User: The target is an HMA domain-containing protein from a Flavobacteriales bacterium.

Target sequence: MKSILITLLAVFTFSLAQAQEKSDKKISESTFHVDGVCKMCKKRIEDAALRISGVKLAEWNKSTKELRVIYKNTKTTEEEIQKAVSNRGHSTEKHEADTSAYKQLPNCCKYKDGVDTH

Starting nanobody, numbered sequentially like the target: QVQLQESGGGLVQAGGSLTLSCAVSGLPLSDAVIGWFRQAPGKEREFVAAIRWASGRTYYTDSVKGRFTISRDNAKNTVFLQMNSLKPEDTAVYYCAALRGGNAGALYNPDKYDYWGQGTQVTVSS

Here is the predicted structure of the unmutated complex.
């Protein structure tokens, strides 16, 4: 009886350690710089990220200028998310904003021109 | 009327430390990147370090990583470059510069910066 209990405890603790190391590697979280100034920028940036298949969460912080994303890494990459946001006129850490998209931004969103944040 | 004013340069022995300051006025800082560049005699201006004002995220050239620290004081609109373990090859005129936004590649490129200070001499003797 004592030897069986010790064996069961060792197997149980080993299984718990393996379960902790099996955290879902298919889900990634990233935080990266995204230029922007206003609530309209927040909505545009987050919408651009959320439209990508596999993106589960996108939260842009106006005060820090950082976008936090949670995504299925089997469906997309941080690189693809950054590209999609930059194509909407908002430079990211790795990608300069598409020039045409930037020029089409509302005036309150033209961060390169020194507008106030709202 | 954007002004960048460097201070804190001087002469120091190898292994010593200096702190450079860059006071910024006339520029809204929420979108700004403030960078430090240096130019040794006969050489091109090269990137040293940068900070994104809003996030505090920092960037360094490889040769200064672990020795230099860039930081900011929000209340004073001032950026600092703490330079430790100085080497003779760190001898240069140090410039602060400002850029509005941009990707990481833009931060490293002096041609992308719109505003420049006058520079402060740092001399490291052996």
């Amino acid at each position: 009886m004592k030897s069986i209990l010790i064996t069961l405890l060792a197997v149980f603790t080993f299984s718990l350690a393996q379960a902790q190391e099996k955290s879902d590697k298919k889900i990634s979280e990233s935080t990266f710089h995204v230029d922007g100034v206003c609530k309209m920028c927040k909505k545009r940036i987050e919408d651009a990220a959320l439209r990508i298949s596999g993106v589960k969460l996108a939260e842009w912080n106006k005060s820090t200028k950082e976008l936090r994303v949670i995504y299925k890494n089997t469906k997309t990459t941080e690189e693809e998310i950054q590209k999609a946001v930059s194509n909407r006129g908002h430079s990211t850490e790795k990608h300069e904003a598409d020039t045409s998209a930037y020029k089409q931004l509302p005036n309150c969103c033209k961060y390169k021109d020194g507008v106030d944040t709202h | 009327q954007v002004q960048l004013q460097e201070s804190g340069g001087g002469l120091v022995q190898a292994g010593g430390s200096l702190t450079l300051s860059c006071a910024v006025s006339g520029l809204p800082l929420s979108d700004a990147v403030i960078g430090w560049f240096r130019q040794a005699p006969g050489k091109e201006r090269e990137f040293v370090a940068a900070i994104r004002w809003a996030s505090g995220r920092t960037y360094y050239t490889d040769s200064v990583k672990g020795r230099f620290t860039i930081s900011r004081d929000n209340a004073k609109n001032t950026v600092f470059l703490q330079m430790n373990s100085l080497k003779p090859e760190d001898t240069a005129v140090y410039y602060c510069a400002a850029l509005r936004g941009g990707n990481a590649g833009a931060l490293y490129n002096p041609d992308k910066y719109d505003y420049w200070g006058q520079g402060t001499q740092v001399t490291v003797s052996s």

Model: Every structure and effect described here comes from computational prediction rather than measurement.

User: What happens with binder Arg57 to Tyr and Gly101 to Gln? Arg57, in CDR2, forms a salt bridge with target Glu66, while Gly101, in CDR3, grazes target Asp35.

Model: Predicted affinity falls sharply, and the variant has no reliable placement on the target. Tyrosine cannot replace the positive charge, and glutamine may crowd the loop, so either could be responsible. The starting nanobody remains the working design.

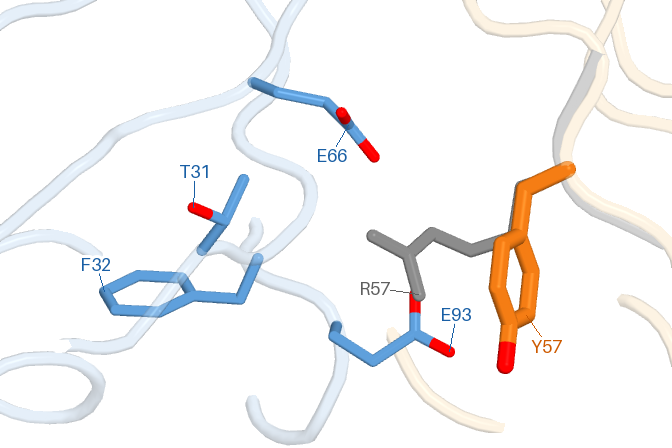
Arg57 to Tyr overlaid on the earlier pose near target Glu66 and Glu93, with the old side chain gray, the new one orange and target residues blue. Only one of the repeated predictions is pictured each time, with dashes for its possible hydrogen bonds; the text follows the consensus of the predictions, so the two can differ.

User: How about Arg52 to Lys with Ala54 to Gln, both in CDR2? Arg52 packs against and hydrogen-bonds to target His33, and pairs with target Glu93. Ala54 rests on target Thr64 and Lys65.

Model: The predicted loss is large, with no dependable pose. Lysine keeps the charge but lacks arginine's flat guanidinium group, which may be needed to engage two partners at once. Glutamine could also be too long for alanine's place.

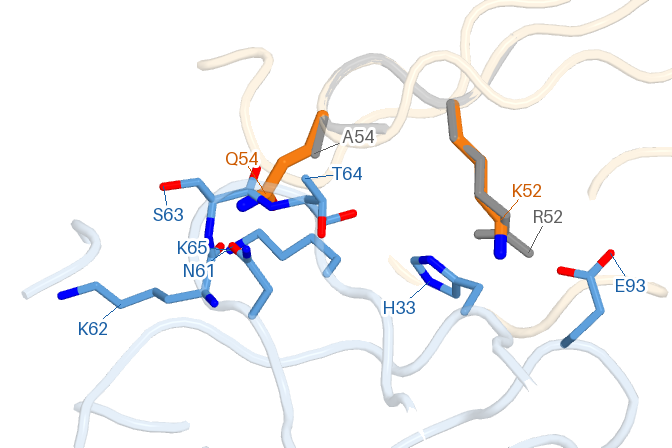
Arg52 to Lys and Ala54 to Gln on the earlier pose, near target His33, Thr64, Lys65 and Glu93.

User: In CDR3, Gly102 hydrogen-bonds through its backbone to target Asp35. Ala104 packs on target Glu93, and their backbones share a hydrogen bond. What about Gly102 to His and Ala104 to His?

Model: The modelled interface deteriorates severely, leaving the pose uncertain. Backbone bonds require a close approach, which one or both rings might obstruct.

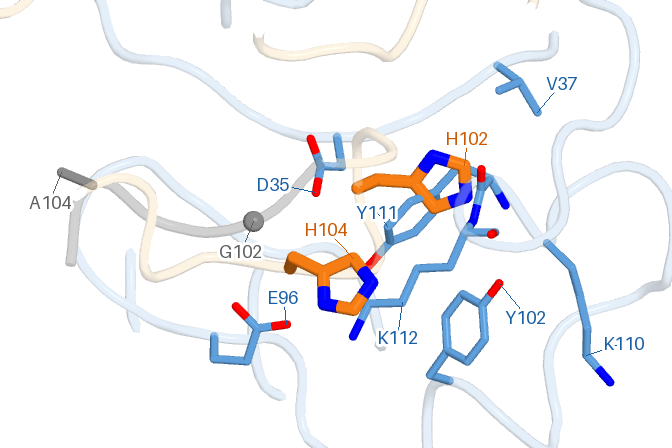
Gly102 to His and Ala104 to His on the earlier pose, near target Asp35, Glu96 and Lys112.

User: And Gly102 to Arg with Ala104 to Val, at those same contacts with target Asp35 and Glu93?

Model: Predicted affinity is lower, though less drastically, and again no convincing pose emerges. Both pairs remove Gly102, which suggests the loop needs glycine's flexibility or small size, but the substitutions at 104 could also contribute.

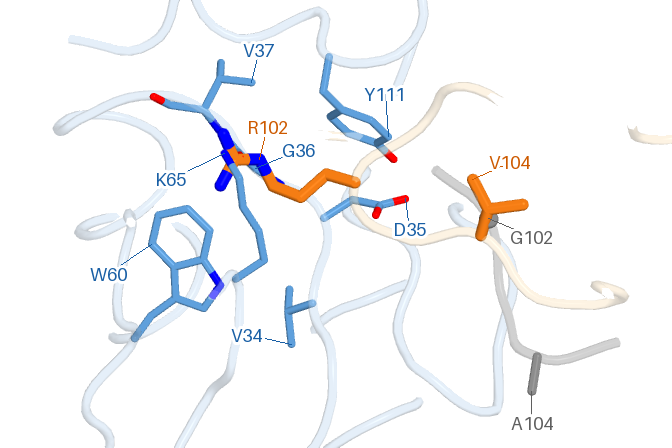
Gly102 to Arg and Ala104 to Val on the earlier pose, near target Asp35, Val37 and Tyr111.

User: What about Asn103 to Ser with Ala104 to Leu? Asn103 lies against target Lys94, His95 and Glu96, with a backbone hydrogen bond to Glu96. Ala104 still sits on target Glu93.

Model: Predicted affinity rises, and this becomes the working design. Ser103 gives up the packing on Lys94, keeps the other contacts and adds a second hydrogen bond to Glu96. Leu104 preserves the backbone bond and packing with Glu93. The added bond or leucine's larger nonpolar surface could explain the gain.

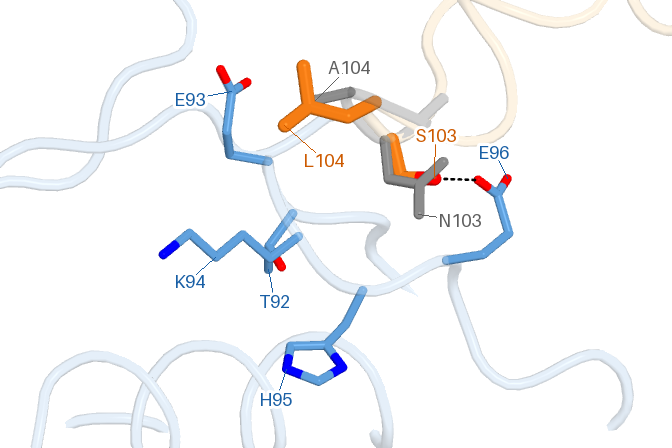
Asn103 to Ser and Ala104 to Leu beside target Glu93, Lys94, His95 and Glu96.

User: Binder Asp31, in CDR1, forms a salt bridge with target Lys65, and Ala54 now packs on target Thr64. How do Asp31 to His and Ala54 to His fare?

Model: They bring a steep predicted loss, and the complex has no trustworthy pose. The salt bridge's negative charge is gone, and a ring at 54 may be too bulky beside Thr64. The two effects cannot be separated here.

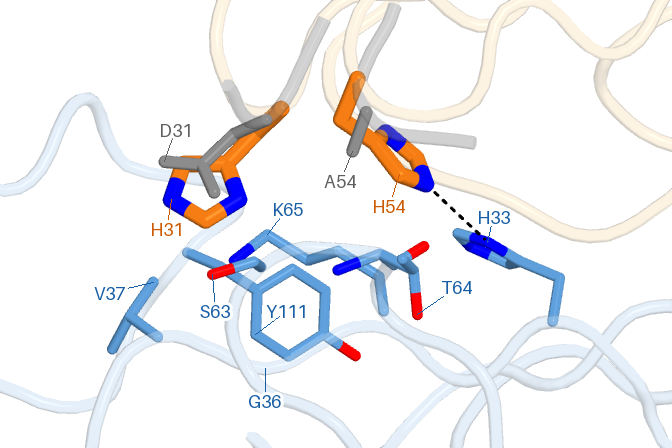
Asp31 to His and Ala54 to His near target Ser63, Thr64 and Lys65.

User: Suppose CDR1 takes Pro28 to Tyr and Asp31 to Gly. Pro28 has no consistent target contact, and Asp31 has that bridge to target Lys65.

Model: The modelled interface improves, and both substitutions join the working design. Tyr28 only brushes target Val37 and Lys65, and Gly31 just reaches Lys65. These light contacts hardly explain the gain, though the loop may be freer to adjust. The salt bridge appears dispensable, which casts more suspicion on the histidines themselves in the previous variant.

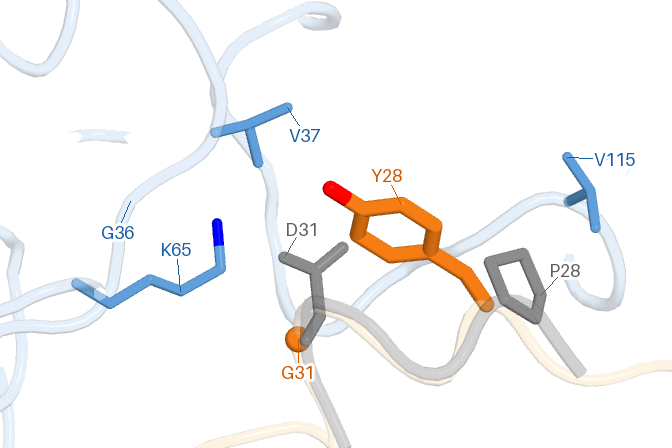
Pro28 to Tyr and Asp31 to Gly near target Val37, Lys65 and Val115.

User: Binder Ser55 packs on target Glu66, which is also Arg57's salt-bridge partner. What do Ser55 to Leu and Arg57 to Lys do?

Model: Predicted affinity is far lower, without a settled pose. Leucine puts nonpolar bulk beside an acidic side chain, and lysine may not reproduce arginine's reach and bonding geometry. Keeping a positive charge at 57 is not enough to protect this pair.

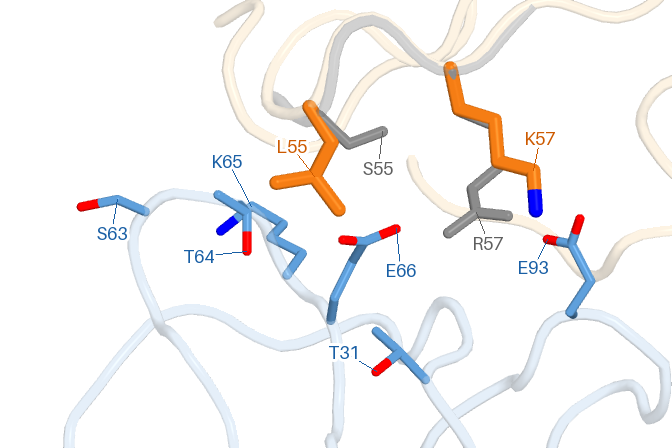
Ser55 to Leu and Arg57 to Lys on the earlier pose, near target Thr64, Lys65 and Glu66.

User: What about Tyr59 to Leu in CDR2 with Leu104 to Ile? Both original residues pack on target Glu93 and hydrogen-bond to it, Leu104 through the backbone.

Model: The result is a large predicted loss and no credible placement. Leucine lacks tyrosine's hydroxyl and ring, while isoleucine branches close to the backbone and could disturb the bond there. Either might weaken the hold on Glu93.

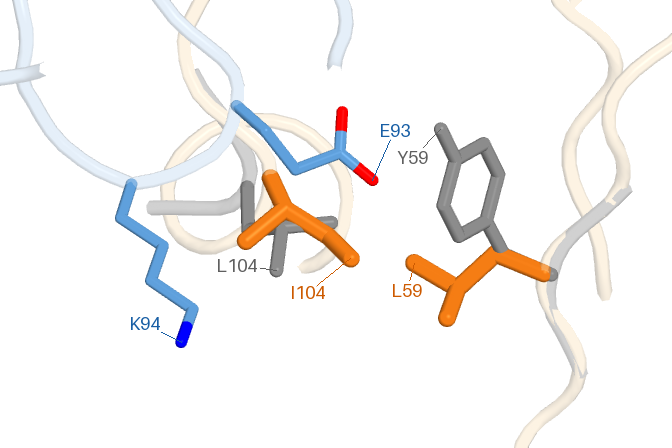
Tyr59 to Leu and Leu104 to Ile on the earlier pose, near target Glu93 and Lys94.

User: Ala106, in CDR3, makes only glancing contact with target Glu96. What does Ala106 to Arg do?

Model: It gives a predicted gain and is carried into the working design. Arg106 packs against Glu96 and forms a salt bridge with it. As the only substitution, it earns the credit, probably because a long, positive side chain reaches an acidic group that alanine leaves unused.

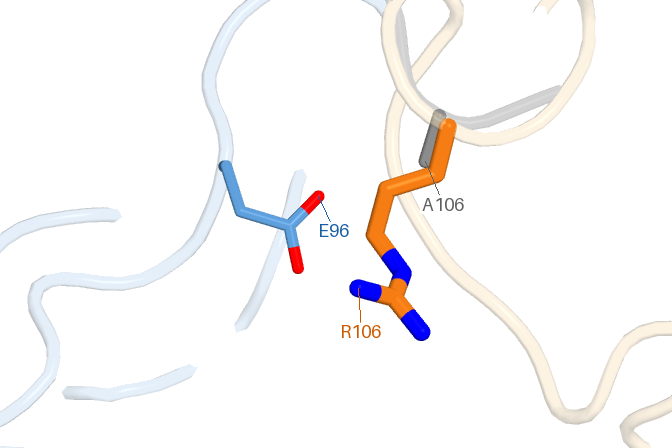
Ala106 to Arg beside target Glu96.

User: How about Ala54 to Ile with Leu104 to Ser? Ala54 touches target Thr64 and Lys65, and Leu104 has its packing and backbone bond with target Glu93.

Model: Predicted affinity drops a long way. Both positions keep their contacts, Ser104 adds a hydrogen bond to Glu93's backbone, and binder Ser103 now touches target Lys94. However, binder Ser55 loses its packing on target Glu66. Isoleucine may displace CDR2, or leucine's nonpolar surface may be missed, but the contacts do not fully explain so large a fall.

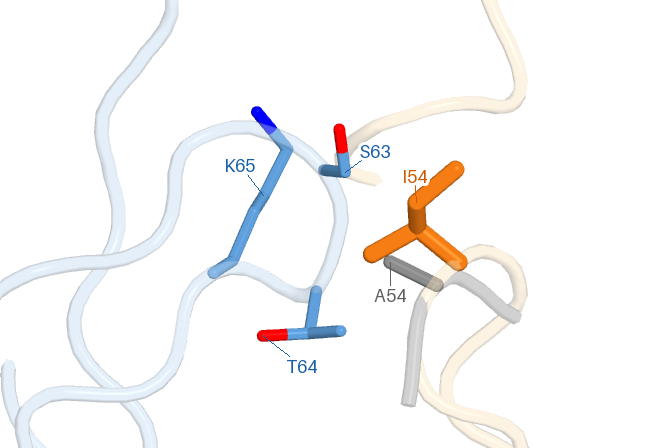
Ala54 to Ile near target Ser63, Thr64 and Lys65.

User: What follows from Ser55 to Tyr and Ser103 to Pro? Ser55 rests on target Glu66, while Ser103 packs on target His95 and Glu96 and makes two hydrogen bonds to Glu96.

Model: The modelled interface deteriorates greatly, and its geometry is uncertain. Proline has neither a hydroxyl nor a backbone NH to donate a hydrogen bond, and tyrosine may overfill the space at 55.

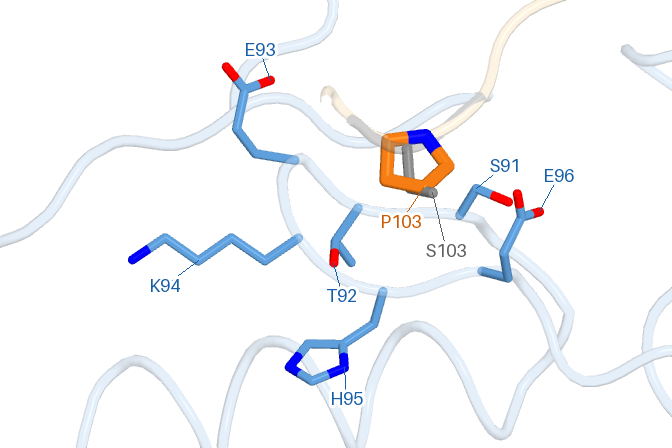
Ser103 to Pro beside target Glu93, Lys94, His95 and Glu96.

User: In CDR3, Arg100 packs on target Lys112, and Arg106 packs and pairs with target Glu96. What about Arg100 to Lys and Arg106 to Lys?

Model: Predicted affinity is higher, so the working design takes both. Lys100 keeps the packing and adds a hydrogen bond to Lys112's backbone. Lys106 retains its contacts with Glu96, although it lies near the like charge of Lys112. The new bond may outweigh that repulsion, but neither substitution is tested alone.

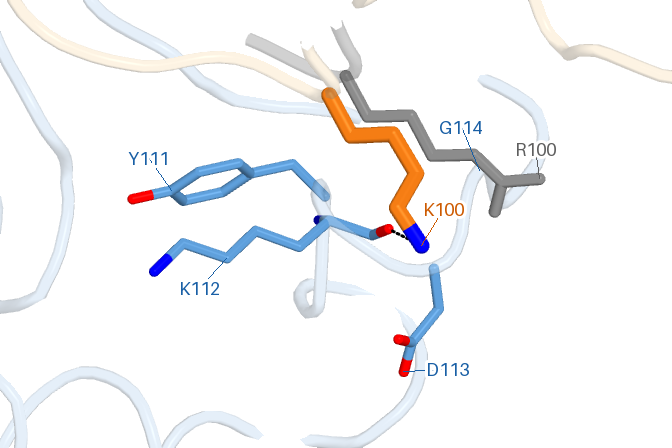
Arg100 to Lys near target Tyr111, Lys112 and Asp113.

User: And Gly101 to Arg with Leu104 to Asn? Gly101 lightly touches target Asp35, and Leu104 lies against target Glu93, backbone bonded to backbone.

Model: Predicted affinity falls heavily, with no reliable pose. Although arginine could in principle pair with Asp35, the loop may have no room for it. Asparagine also makes 104 polar, so the cause remains ambiguous.

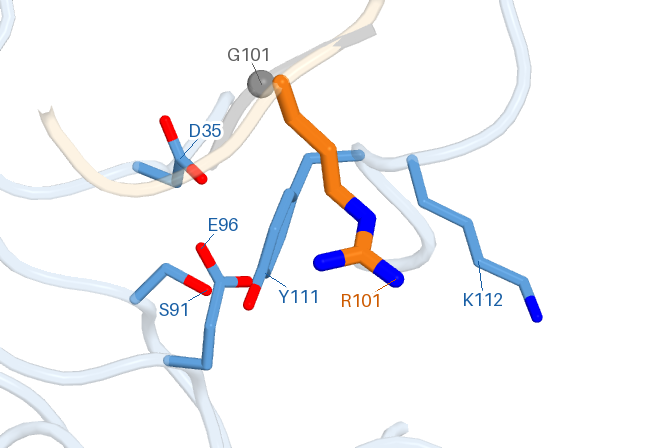
Gly101 to Arg near target Asp35, Tyr111 and Lys112.

User: What does Tyr59 to Met do alone, given that Tyr59 packs on and hydrogen-bonds to target Glu93?

Model: It causes a large predicted loss. Met59 makes no lasting contact with the target. Together with the earlier variant containing Leu59, this suggests that hydrophobic bulk is insufficient and that Glu93 favors a hydroxyl held in place by a rigid ring.

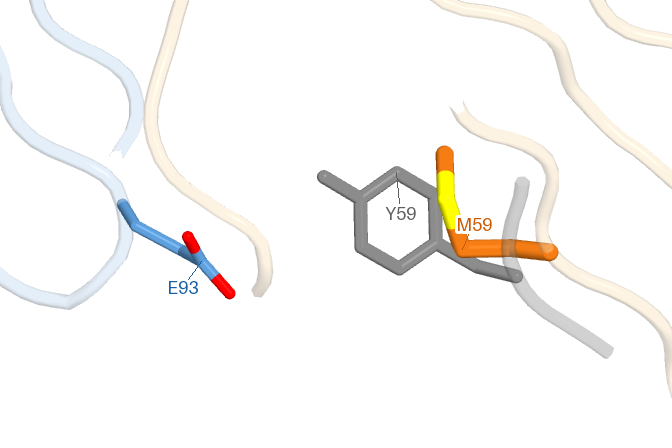
Tyr59 to Met near target Glu93.

User: What about Ser103 to Phe? The serine has its packing on target His95 and Glu96 and its two hydrogen bonds to Glu96.

Model: Predicted affinity is much lower. Phe103 packs across target Lys94, His95 and Glu96, but both hydrogen bonds disappear. Binder Arg52 and Tyr59 also lose their hold on target Glu93. The ring probably shifts the nanobody enough to disrupt contacts in another loop, whereas the smaller, polar asparagine and serine both fit.

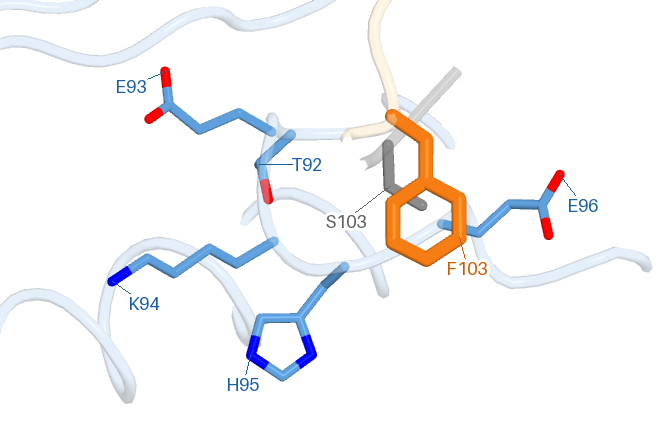
Ser103 to Phe beside target Glu93, Lys94, His95 and Glu96.

User: Binder Ser55 now packs on target Thr64 and Glu66. How does Ser55 to Lys fare?

Model: The modelled interface deteriorates sharply, and no dependable pose is found. Despite the acidic neighbor, lysine may be too long here, or be repelled by binder Arg57 and target Lys65. Limited room would also fit the paired variants containing leucine or tyrosine at 55.

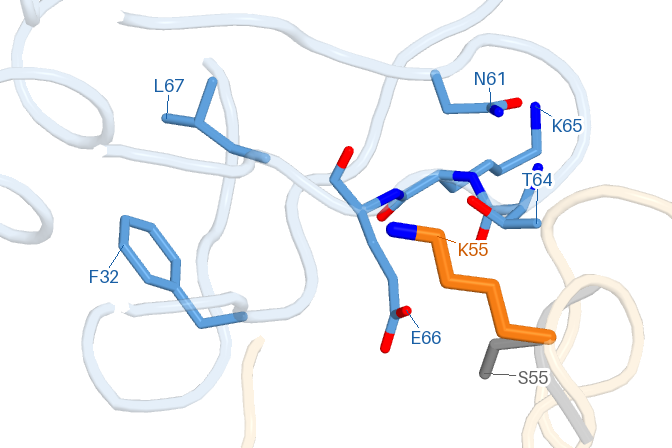
Ser55 to Lys on the earlier pose, near target Thr64, Lys65 and Glu66.

User: Which design comes out best overall?

Model: It is the working design with Pro28 to Tyr, Asp31 to Gly, Arg100 to Lys, Asn103 to Ser, Ala104 to Leu and Ala106 to Lys. Its predicted affinity is far higher than at the start, and its interface is confidently modelled, with Tyr28 now packing on target Asp116.

Its sequence is: QVQLQESGGGLVQAGGSLTLSCAVSGLYLSGAVIGWFRQAPGKEREFVAAIRWASGRTYYTDSVKGRFTISRDNAKNTVFLQMNSLKPEDTAVYYCAALKGGSLGKLYNPDKYDYWGQGTQVTVSS

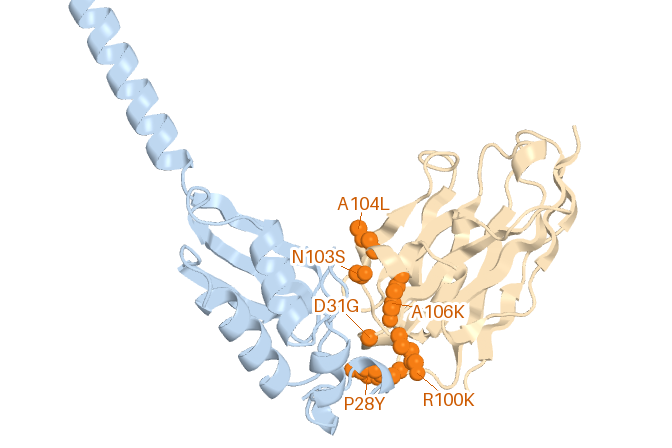
The whole final complex, with the target pale blue, the binder pale orange and side chains that differ from the start as orange spheres.

User: What does this target want from a binder?

Model: The predictions favor positive charges and hydrogen-bonding groups placed against its acidic residues. Target Glu93 is the hub, engaging binder Arg52, Tyr59 and Leu104, with Arg52 also holding target His33. Target Glu96 suits a small polar residue at binder 103 and arginine or lysine at 106. Binder Arg57 pairs with target Glu66, Gly102 bonds to target Asp35, and Lys100 bonds to target Lys112's backbone. CDR1 appears more adaptable and can do without its salt bridge.

The clearest things to avoid, each tested alone, are methionine at 59, phenylalanine at 103 and lysine at 55. Paired substitutions suggest, less firmly, keeping the arginines at 52 and 57, small residues at 54 and 55, glycines at 101 and 102, and leucine or alanine at 104. In these models, the close-fitting positions favor small side chains that leave the hydrogen bonds around them intact.